# Designing a minibinder for a Klenkia universal stress protein

The target is a universal stress protein from Klenkia, or possibly one domain of it: MELGQVDGSWPGADAWLVCGVSGSPNSRAALRWALREAAERDAKVMAVRVWAGGAAAARAECERDLVATVRAAVQDTGVRGRTWVRLLDGDPDGVLAALAEEADLLVLGSHEVSHGG

The starting design is an 89-residue minibinder: MKTLKELTKEFLKKGKPKYEIPEGVTVYVEDGFVIVEYEDGEDEYYVVDKDGNVYLYDEDVFLNTEFLTPEQKKKAKKLLKKALEKVLQ

The two are predicted to dock like this:
């Protein structure tokens, strides 16, 4: 069964990649990269979108889009069973920075093009 | 009146019991999952973290229960709590 290869333990002990998922094409590419990298490292992925506020219906739609985006990336890469999906409230930069402090790597798309280091 | 977090902690400590809760449904723990098996062969796979939050493992990802409809969330929590209470007696 697929569960024999899936660890249900809460992520946070081992190698982590935190990936911001904005829904942009660059964000989707970053997520695919993060999934492949996690498979190489035997790591877990925290796929995160930050909700800055708005109507409940808009938040629900954002949740559905986030899940669909992550599932599409799983299908595209074939990397299964290591991705945790969260929609978090707050300021995007602050939330992602806080998560990155506990992660091994932070992966972002177009808004946070790595200049290095 | 134990919380879901307290029940989950005790259930994991007791090992991997298997039992039926509604007619034709079996609940047990394996590899960190609380597994709900239905007679038709489909299973639901849940994880309860150290803080008592419930995640559904569905289509190869772990979804926080906030992604479930309110009815799905209520059903999942009710079933898991009832199953764990019965095991822990």
């Amino acid at each position: 069964m697929e569960l024999g290869q899936v660890d249900g333990s809460w992520p946070g002990a081992d190698a982590w990649l935190v990936c911001g998922v904005s829904g942009s094409p660059n964000s989707r590419a970053a997520l695919r990269w993060a999934l492949r990298e996690a498979a190489e490292r035997d790591a877990k992925v925290m796929a995160v979108r930050v909700w800055a506020g708005g109507a409940a219906a808009a938040r629900a739609e954002c949740e559905r889009d986030l899940v669909a985006t992550v599932r599409a990336a799983v299908q595209d890469t074939g990397v299964r069973g290591r991705t945790w999906v969260r929609l978090l409230d707050g300021d995007p930069d602050g939330v992602l920075a806080a998560l990155a402090e506990e992660a091994d790597l932070l992966v972002l798309g177009s808004h946070e093009v790595s200049h290095g280091g | 009146m134990k919380t879901l977090k307290e029940l989950t902690k005790e259930f994991l400590k007791k090992g991997k019991p298997k039992y039926e809760i509604p007619e034709g449904v079996t609940v047990y723990v394996e590899d960190g999952f609380v597994i709900v098996e239905y007679e038709d062969g489909e299973d639901e796979y849940y994880v309860v973290d150290k803080d008592g939050n419930v995640y559904l493992y569905d289509e190869d990802v772990f979804l926080n229960t906030e992604f479930l409809t309110p009815e799905q969330k209520k059903k999942a929590k009710k079933l898991l709590k009832k199953a764990l209470e019965k095991v822990l007696q």

Every structure and binding effect here is a computed prediction, with no experimental measurement behind it.

## 1. What does V61R+F62Y+E66L do to the starting design?

The variant is predicted to bind worse. These swaps add a positive charge and a hydroxyl to the binder's sixth strand and remove an acid from the following loop. Neither version has a reliable placement on the target, so contacts cannot explain the difference. The starting design remains the incumbent, the best so far and the basis for the next round.

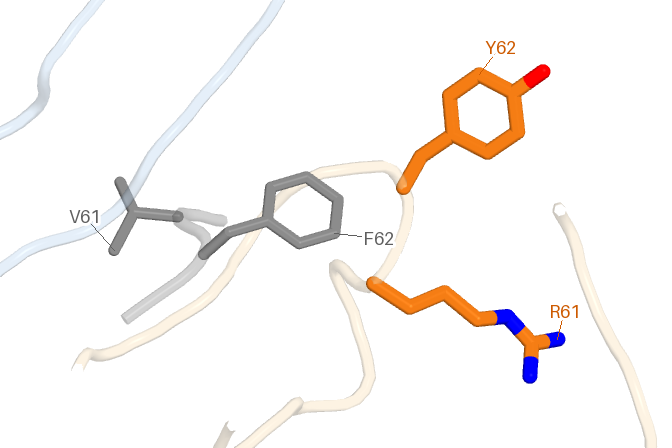
V61R and F62Y, with the old binder laid onto the new pose, old side chains in gray and new ones in orange; target residues, blue in these close-ups, are too distant to be drawn. Here and below, any dashes link polar atoms that lie close in one sampled model; the description keeps to bonds found in a majority of the models.

## 2. How does Y57I fare?

Its predicted effect is negative. A branched aliphatic side chain replaces an aromatic one in the binder's fifth strand. The model still cannot place the binder with confidence, so the cause is unclear, and the swap is dropped.

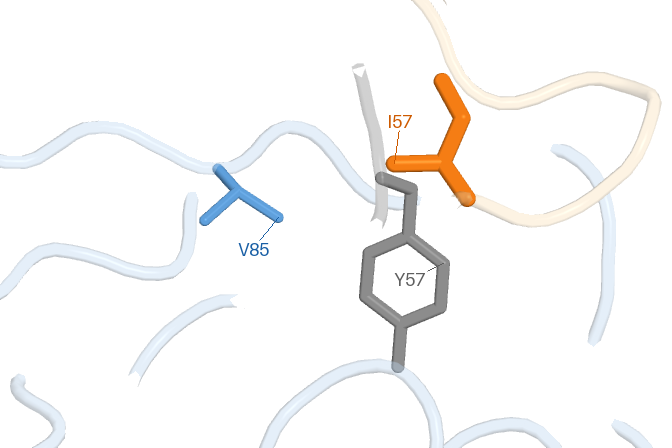
Y57I near target V85, with the old binder laid onto the new pose.

## 3. What comes of F33Y?

This swap is computed to be favorable, and the variant becomes the incumbent. It adds only a hydroxyl to a ring in the binder's third strand, yet a credible complex now emerges, with Y33 resting against target W84. An aromatic ring suits that broad tryptophan surface, but phenylalanine has one too, so the contact does not explain why the hydroxyl helps.

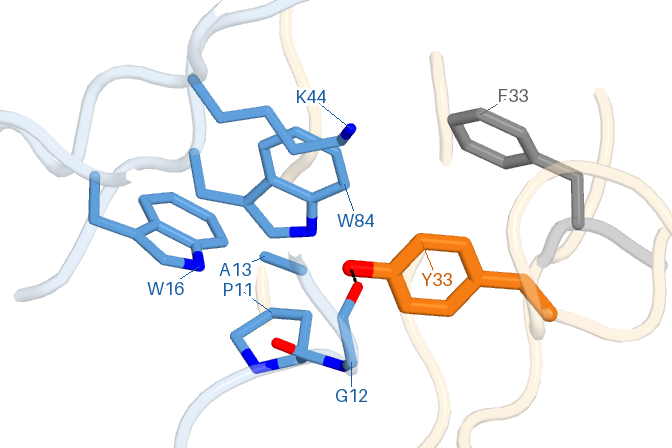
F33Y among target P11, G12, K44 and W84, with the old binder laid onto the new pose.

## 4. Where does F62W+E66F+F67H lead?

The variant is predicted to bind far worse and is discarded. In the incumbent, binder F62 lies against target G81 and W84 while its backbone hydrogen-bonds with that of target T83 and V85, pairing strand with strand. Binder E66 hydrogen-bonds to the backbone of target L87, and binder F67 nestles among target E63, V67, V85, R86 and L87.

After the swaps, no dependable binding arrangement remains. A bulkier ring at 62, a lost polar group at 66 or a smaller, more polar ring at 67 could each be responsible.

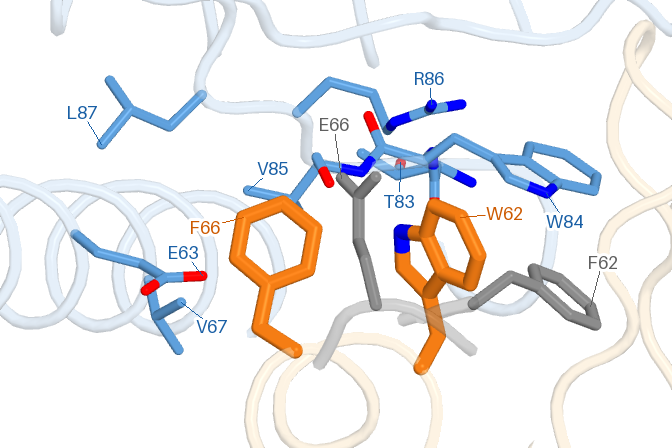
F62W and E66F beside target E63, V67 and the T83 to L87 strand.

## 5. What happens with F67W?

It underperforms in silico, so the incumbent stays. The binder's loop residue F67 sits between a target helix, at E63 and V67, and the target strand from V85 to L87. With tryptophan there, the binder's placement becomes uncertain. Since nothing else changes, a reasonable inference is that this space accommodates a phenyl ring better than the larger indole.

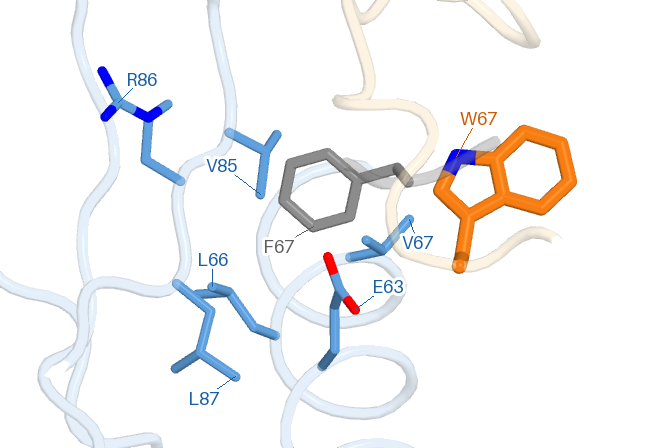
F67W with target E63, L66, V67, V85, R86 and L87.

## 6. What is the effect of E59R+V61A+F62D+F67W?

The predicted effect is strongly negative, and nothing is kept. Binder E59 forms a salt bridge with target R71, and binder V61 touches target R71 and V85. The swaps reverse that charge, trim the valine, replace the ring at 62 with an acid and repeat the tryptophan at 67. The model no longer settles on a complex. Lost hydrophobic packing is a plausible cause, though only F67W has been tried alone.

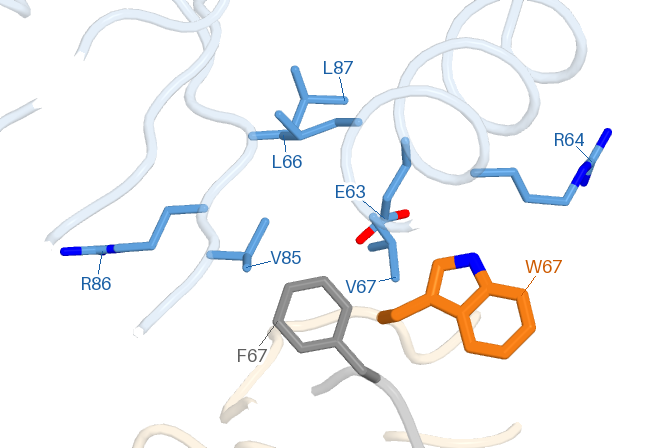
F67W near target E63, L66, V67 and V85 to L87.

## 7. How does the design respond to Y55W?

It is predicted to bind far better and takes over as the incumbent. In the binder's fifth strand, Y55 touches only target W84, whereas W55 also reaches target M46 and R86. The larger indole probably helps by covering more of this surface, since methionine and the long side chain of arginine both pack well against aromatic rings.

Elsewhere, binder E59 gains a backbone hydrogen bond to target R71, and binder E66 gains a salt bridge with target R86, suggesting that the wider interface settles too.

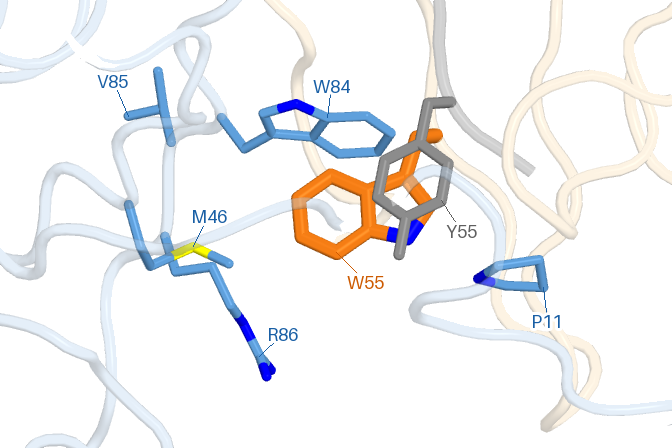
Y55W with target P11, M46, W84, V85 and R86.

## 8. What does K50N+E59M+F62K change?

This variant is much less likely to bind, by the model, and is set aside. Binder K50 only grazes target S9, so it has little contact to lose. Methionine at 59 cannot make the salt bridge with target R71, and lysine at 62 puts a flexible, charged chain where a ring meets target G81 and W84. The complex becomes uncertain, and the three contributions cannot be separated.

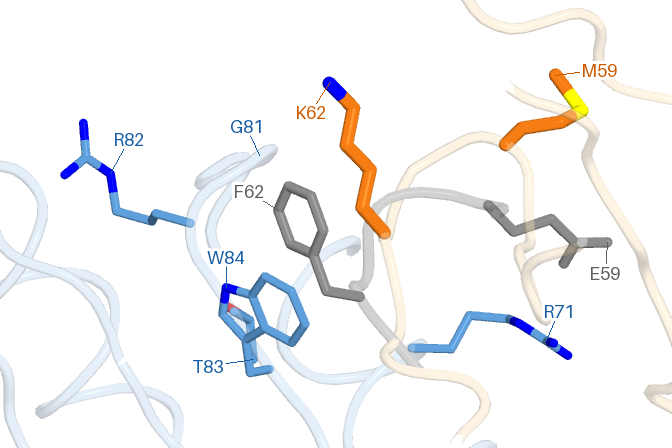
F62K and E59M near target R71 and G81 to W84.

## 9. How does G32Y+F62V+E66K compare?

It is computed to be highly unfavorable, leaving the incumbent in place. Binder G32 has no lasting target contact, although replacing a loop glycine can strain a turn. Valine at 62 suits a strand but offers target W84 less surface, and lysine at 66 would put a positive charge where glutamate pairs with target R86. Any of these might explain why the model loses confidence in the complex.

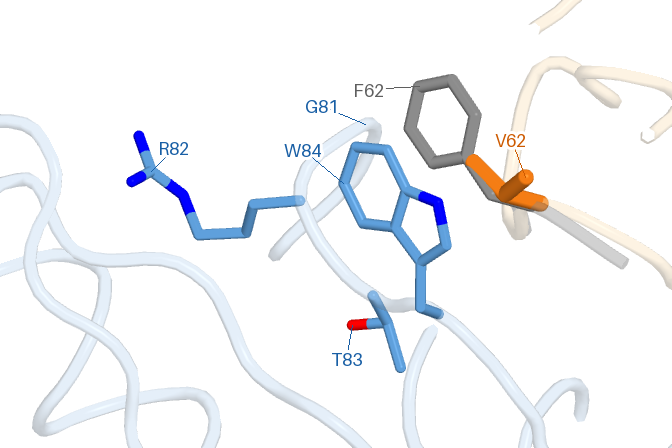
F62V beside target G81, R82, T83 and W84.

## 10. What difference does E59K make?

The predicted effect is about neutral, and the swap is not adopted. This binder loop position loses its salt bridge with target R71, but lysine still packs against that arginine and keeps the backbone hydrogen bond. The charge pair therefore appears dispensable, which also makes its loss an unlikely explanation for rounds 6 and 8.

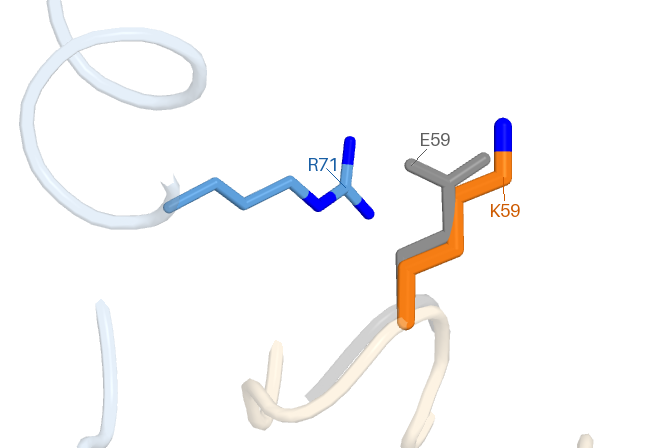
E59K next to target R71.

## 11. What results from Y33L+V61I+T65L?

The combination outperforms the incumbent in silico and replaces it. Binder L33 keeps the contact with target W84 and adds target P11 and G12. Binder I61, slightly longer than valine, reaches target V70 as well as R71 and V85. Binder position 65 has no steady target contact before or after.

There are losses too: binder D31's salt bridge with target K44, binder E59's backbone hydrogen bond to target R71 and binder D60's packing against target V74. The added nonpolar contact may outweigh them, but no single swap can claim the gain.

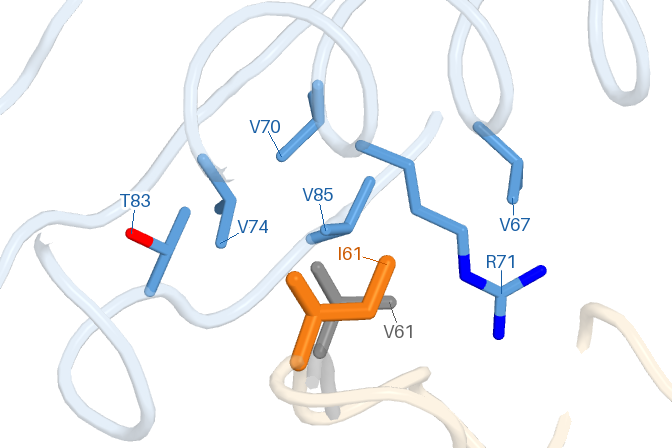
V61I among target V67, V70, R71, V74, T83 and V85.

## 12. How does Y57H+E59Q+E66M+F67W turn out?

It is predicted to bind much worse and is rejected. Binder position 57 loses a faint touch on target G81. Binder Q59 still lies against target R71 without a salt bridge, and binder M66 packs against target L87.

The clearest change is at binder position 67. Phenylalanine contacts target E63, L66, V67, V85, R86 and L87, but tryptophan keeps only E63 and V67, losing the strand entirely. This supports the poor fit inferred in round 5, though the other swaps may add to the drop.

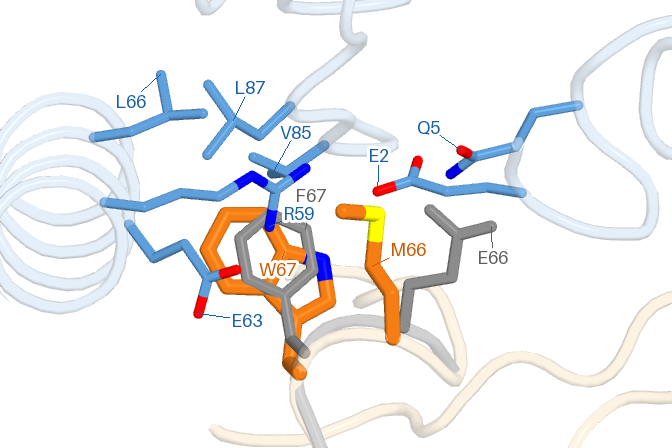
F67W and E66M near target R59, E63, L66, V85 and L87.

## 13. What does W55F do?

The predicted effect is negative, so tryptophan stays. Binder W55 now spans target P11, M46, W84 and R86, while phenylalanine reaches only P11 and W84. Like the original tyrosine, it misses M46 and R86. Both comparisons suggest that this position benefits from the breadth of an indole.

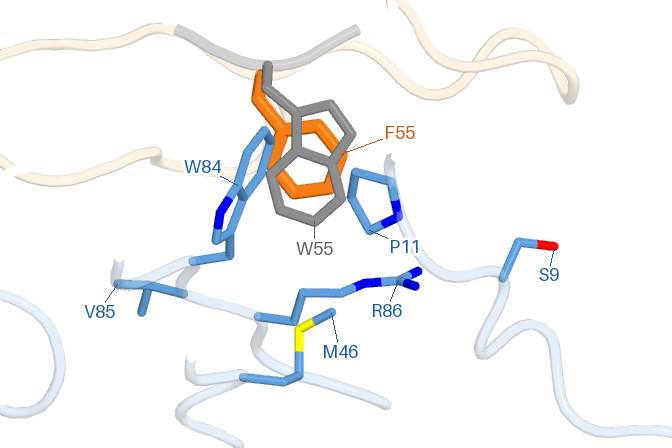
W55F with target P11, M46, W84 and R86.

## 14. What follows from I21L+L33M+E59K+N64H?

The variant is more likely to bind, by the model, and becomes the incumbent. Binder position 21 stays out of the interface, and binder M33 covers the same target P11, G12 and W84 as leucine. Binder K59 gives up the salt bridge with target R71 but restores the backbone hydrogen bond, and binder D31 pairs with target K44 again.

In the sixth strand, binder H64 retains the backbone pairing with target V85 and newly hydrogen-bonds to and packs against target R86. A neutral histidine can both accept a hydrogen bond and stack on arginine, making it a plausible contributor, though it is not tested alone.

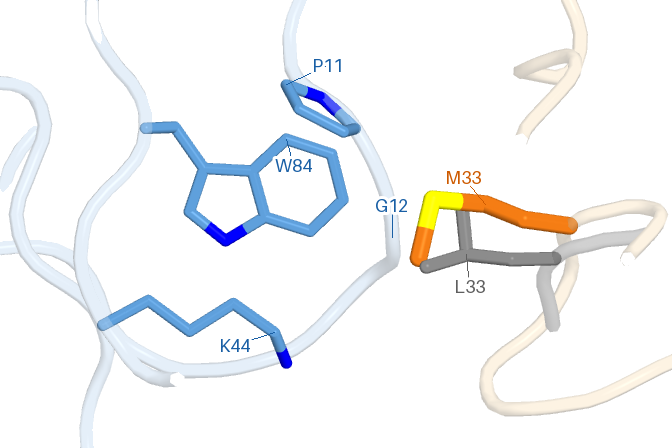
L33M with target P11, G12, K44 and W84.

## 15. How does M33I+D60E+E66Y perform?

It underperforms by a wide margin in silico, and the incumbent holds. Binder I33 touches target W84 but lets go of P11 and G12. Binder E60 preserves aspartate's salt bridge with target R80 and backbone bond with target G81.

Binder Y66 packs against and hydrogen-bonds to target R59, giving up glutamate's salt bridge with target R86 and its contacts with target L87. Binder H64 also loses its hydrogen bond to R86. The contacts thus point more to positions 33 and 66 than to 60.

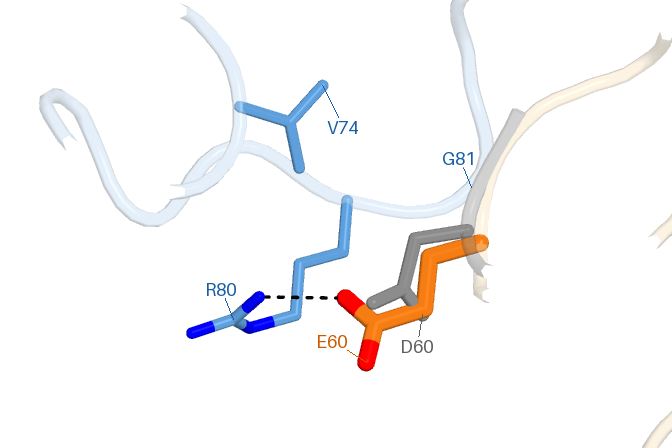
D60E beside target V74, R80 and G81.

## 16. What is the outcome of M33E+V48L+H64S?

These swaps are computed to be unfavorable and are not kept. Binder E33 only brushes target W84, as might be expected of a charge at a largely nonpolar patch, and binder D31 loses its salt bridge with target K44. Binder S64 keeps the backbone pairing with target V85 but no longer engages R86. Binder position 48 makes no steady contact either way, so the losses at 33 and 64 are the likelier causes.

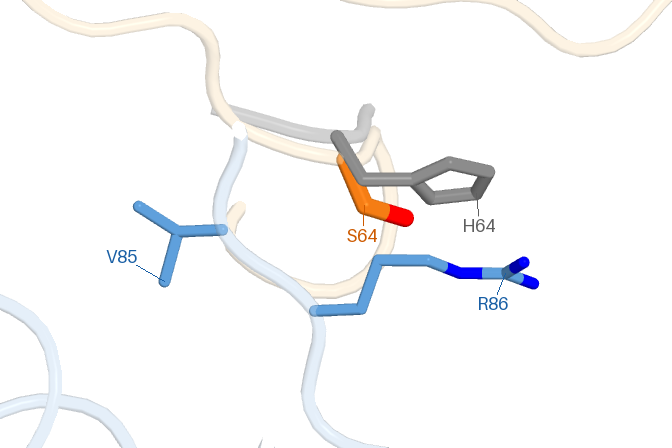
H64S beside target V85 and R86.

## 17. Where does D58N+I61G+H64F+F67I leave the design?

The predicted effect is sharply negative, and the variant is dropped. On the binder, N58 lacks the charge that pairs with target R71, and G61 has no side chain to meet target V70 and R71. Binder F64 cannot make histidine's hydrogen bond to target R86, while binder I67 removes the ring between the target's helix and strand. No trustworthy complex remains to show which loss matters most.

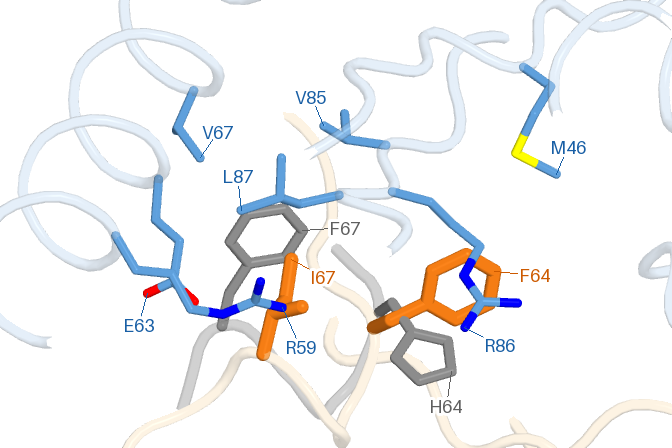
F67I and H64F near target E63, V67, V85, R86 and L87, with the variant laid onto the earlier design's pose.

## 18. What does N53T bring?

It is predicted to bind about as well, so the incumbent is retained. Binder N53, in the fifth strand, has no lasting target contact, while threonine hydrogen-bonds to target S9. A bond at the rim of an interface may do little more than replace one with water.

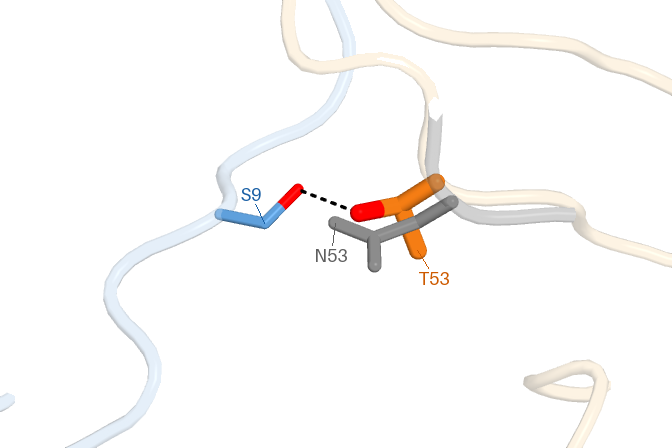
N53T next to target S9.

## The best design

The incumbent from round 14 is the best overall. It carries I21L+F33M+Y55W+E59K+V61I+N64H+T65L, has a confidently modelled interface and is predicted to bind far better than the starting design.

Its sequence is: MKTLKELTKEFLKKGKPKYELPEGVTVYVEDGMVIVEYEDGEDEYYVVDKDGNVWLYDKDIFLHLEFLTPEQKKKAKKLLKKALEKVLQ

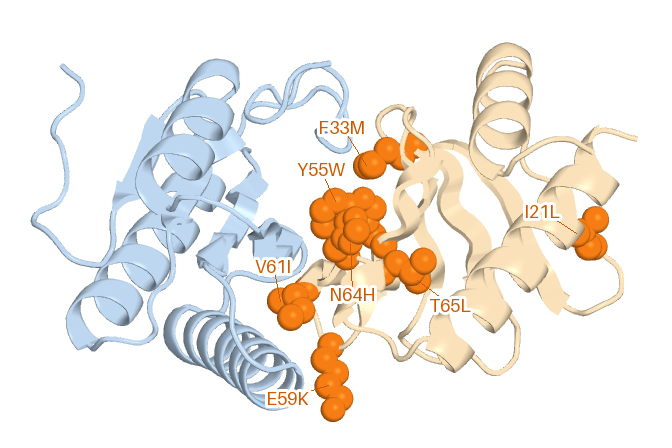
The final complex, with the target in pale blue, the binder in pale orange and side chains that differ from the start as orange spheres.

## What this target wants from a binder

The predictions favor a binder strand that pairs with the backbone of target T83 and V85, here through binder F62 and H64, with hydrophobic side chains around it. The strongest single-swap evidence supports tryptophan at binder 55, spanning target P11, M46, W84 and R86, and phenylalanine over tryptophan at binder 67, between the target's helix and strand.

Evidence from combined swaps favors methionine or leucine at binder 33, against target P11, G12 and W84, isoleucine at 61, against target V70 and R71, and histidine at 64, against target R86. Every variant replacing binder F62 or E66 is predicted to bind worse, although neither is changed alone.

Around this core, the final model pairs binder D31, D58, D60 and E66 with target K44, R71, R80 and R86, respectively. Not every polar contact counts: the salt bridge at binder 59 appears optional, and a hydrogen bond from binder 53 brings no clear predicted gain.

The predictions argue against a smaller ring at binder 55 or an indole at 67 and, more tentatively, against charge at 33 or 62, a smaller side chain at 61, and giving up the contacts with target R86.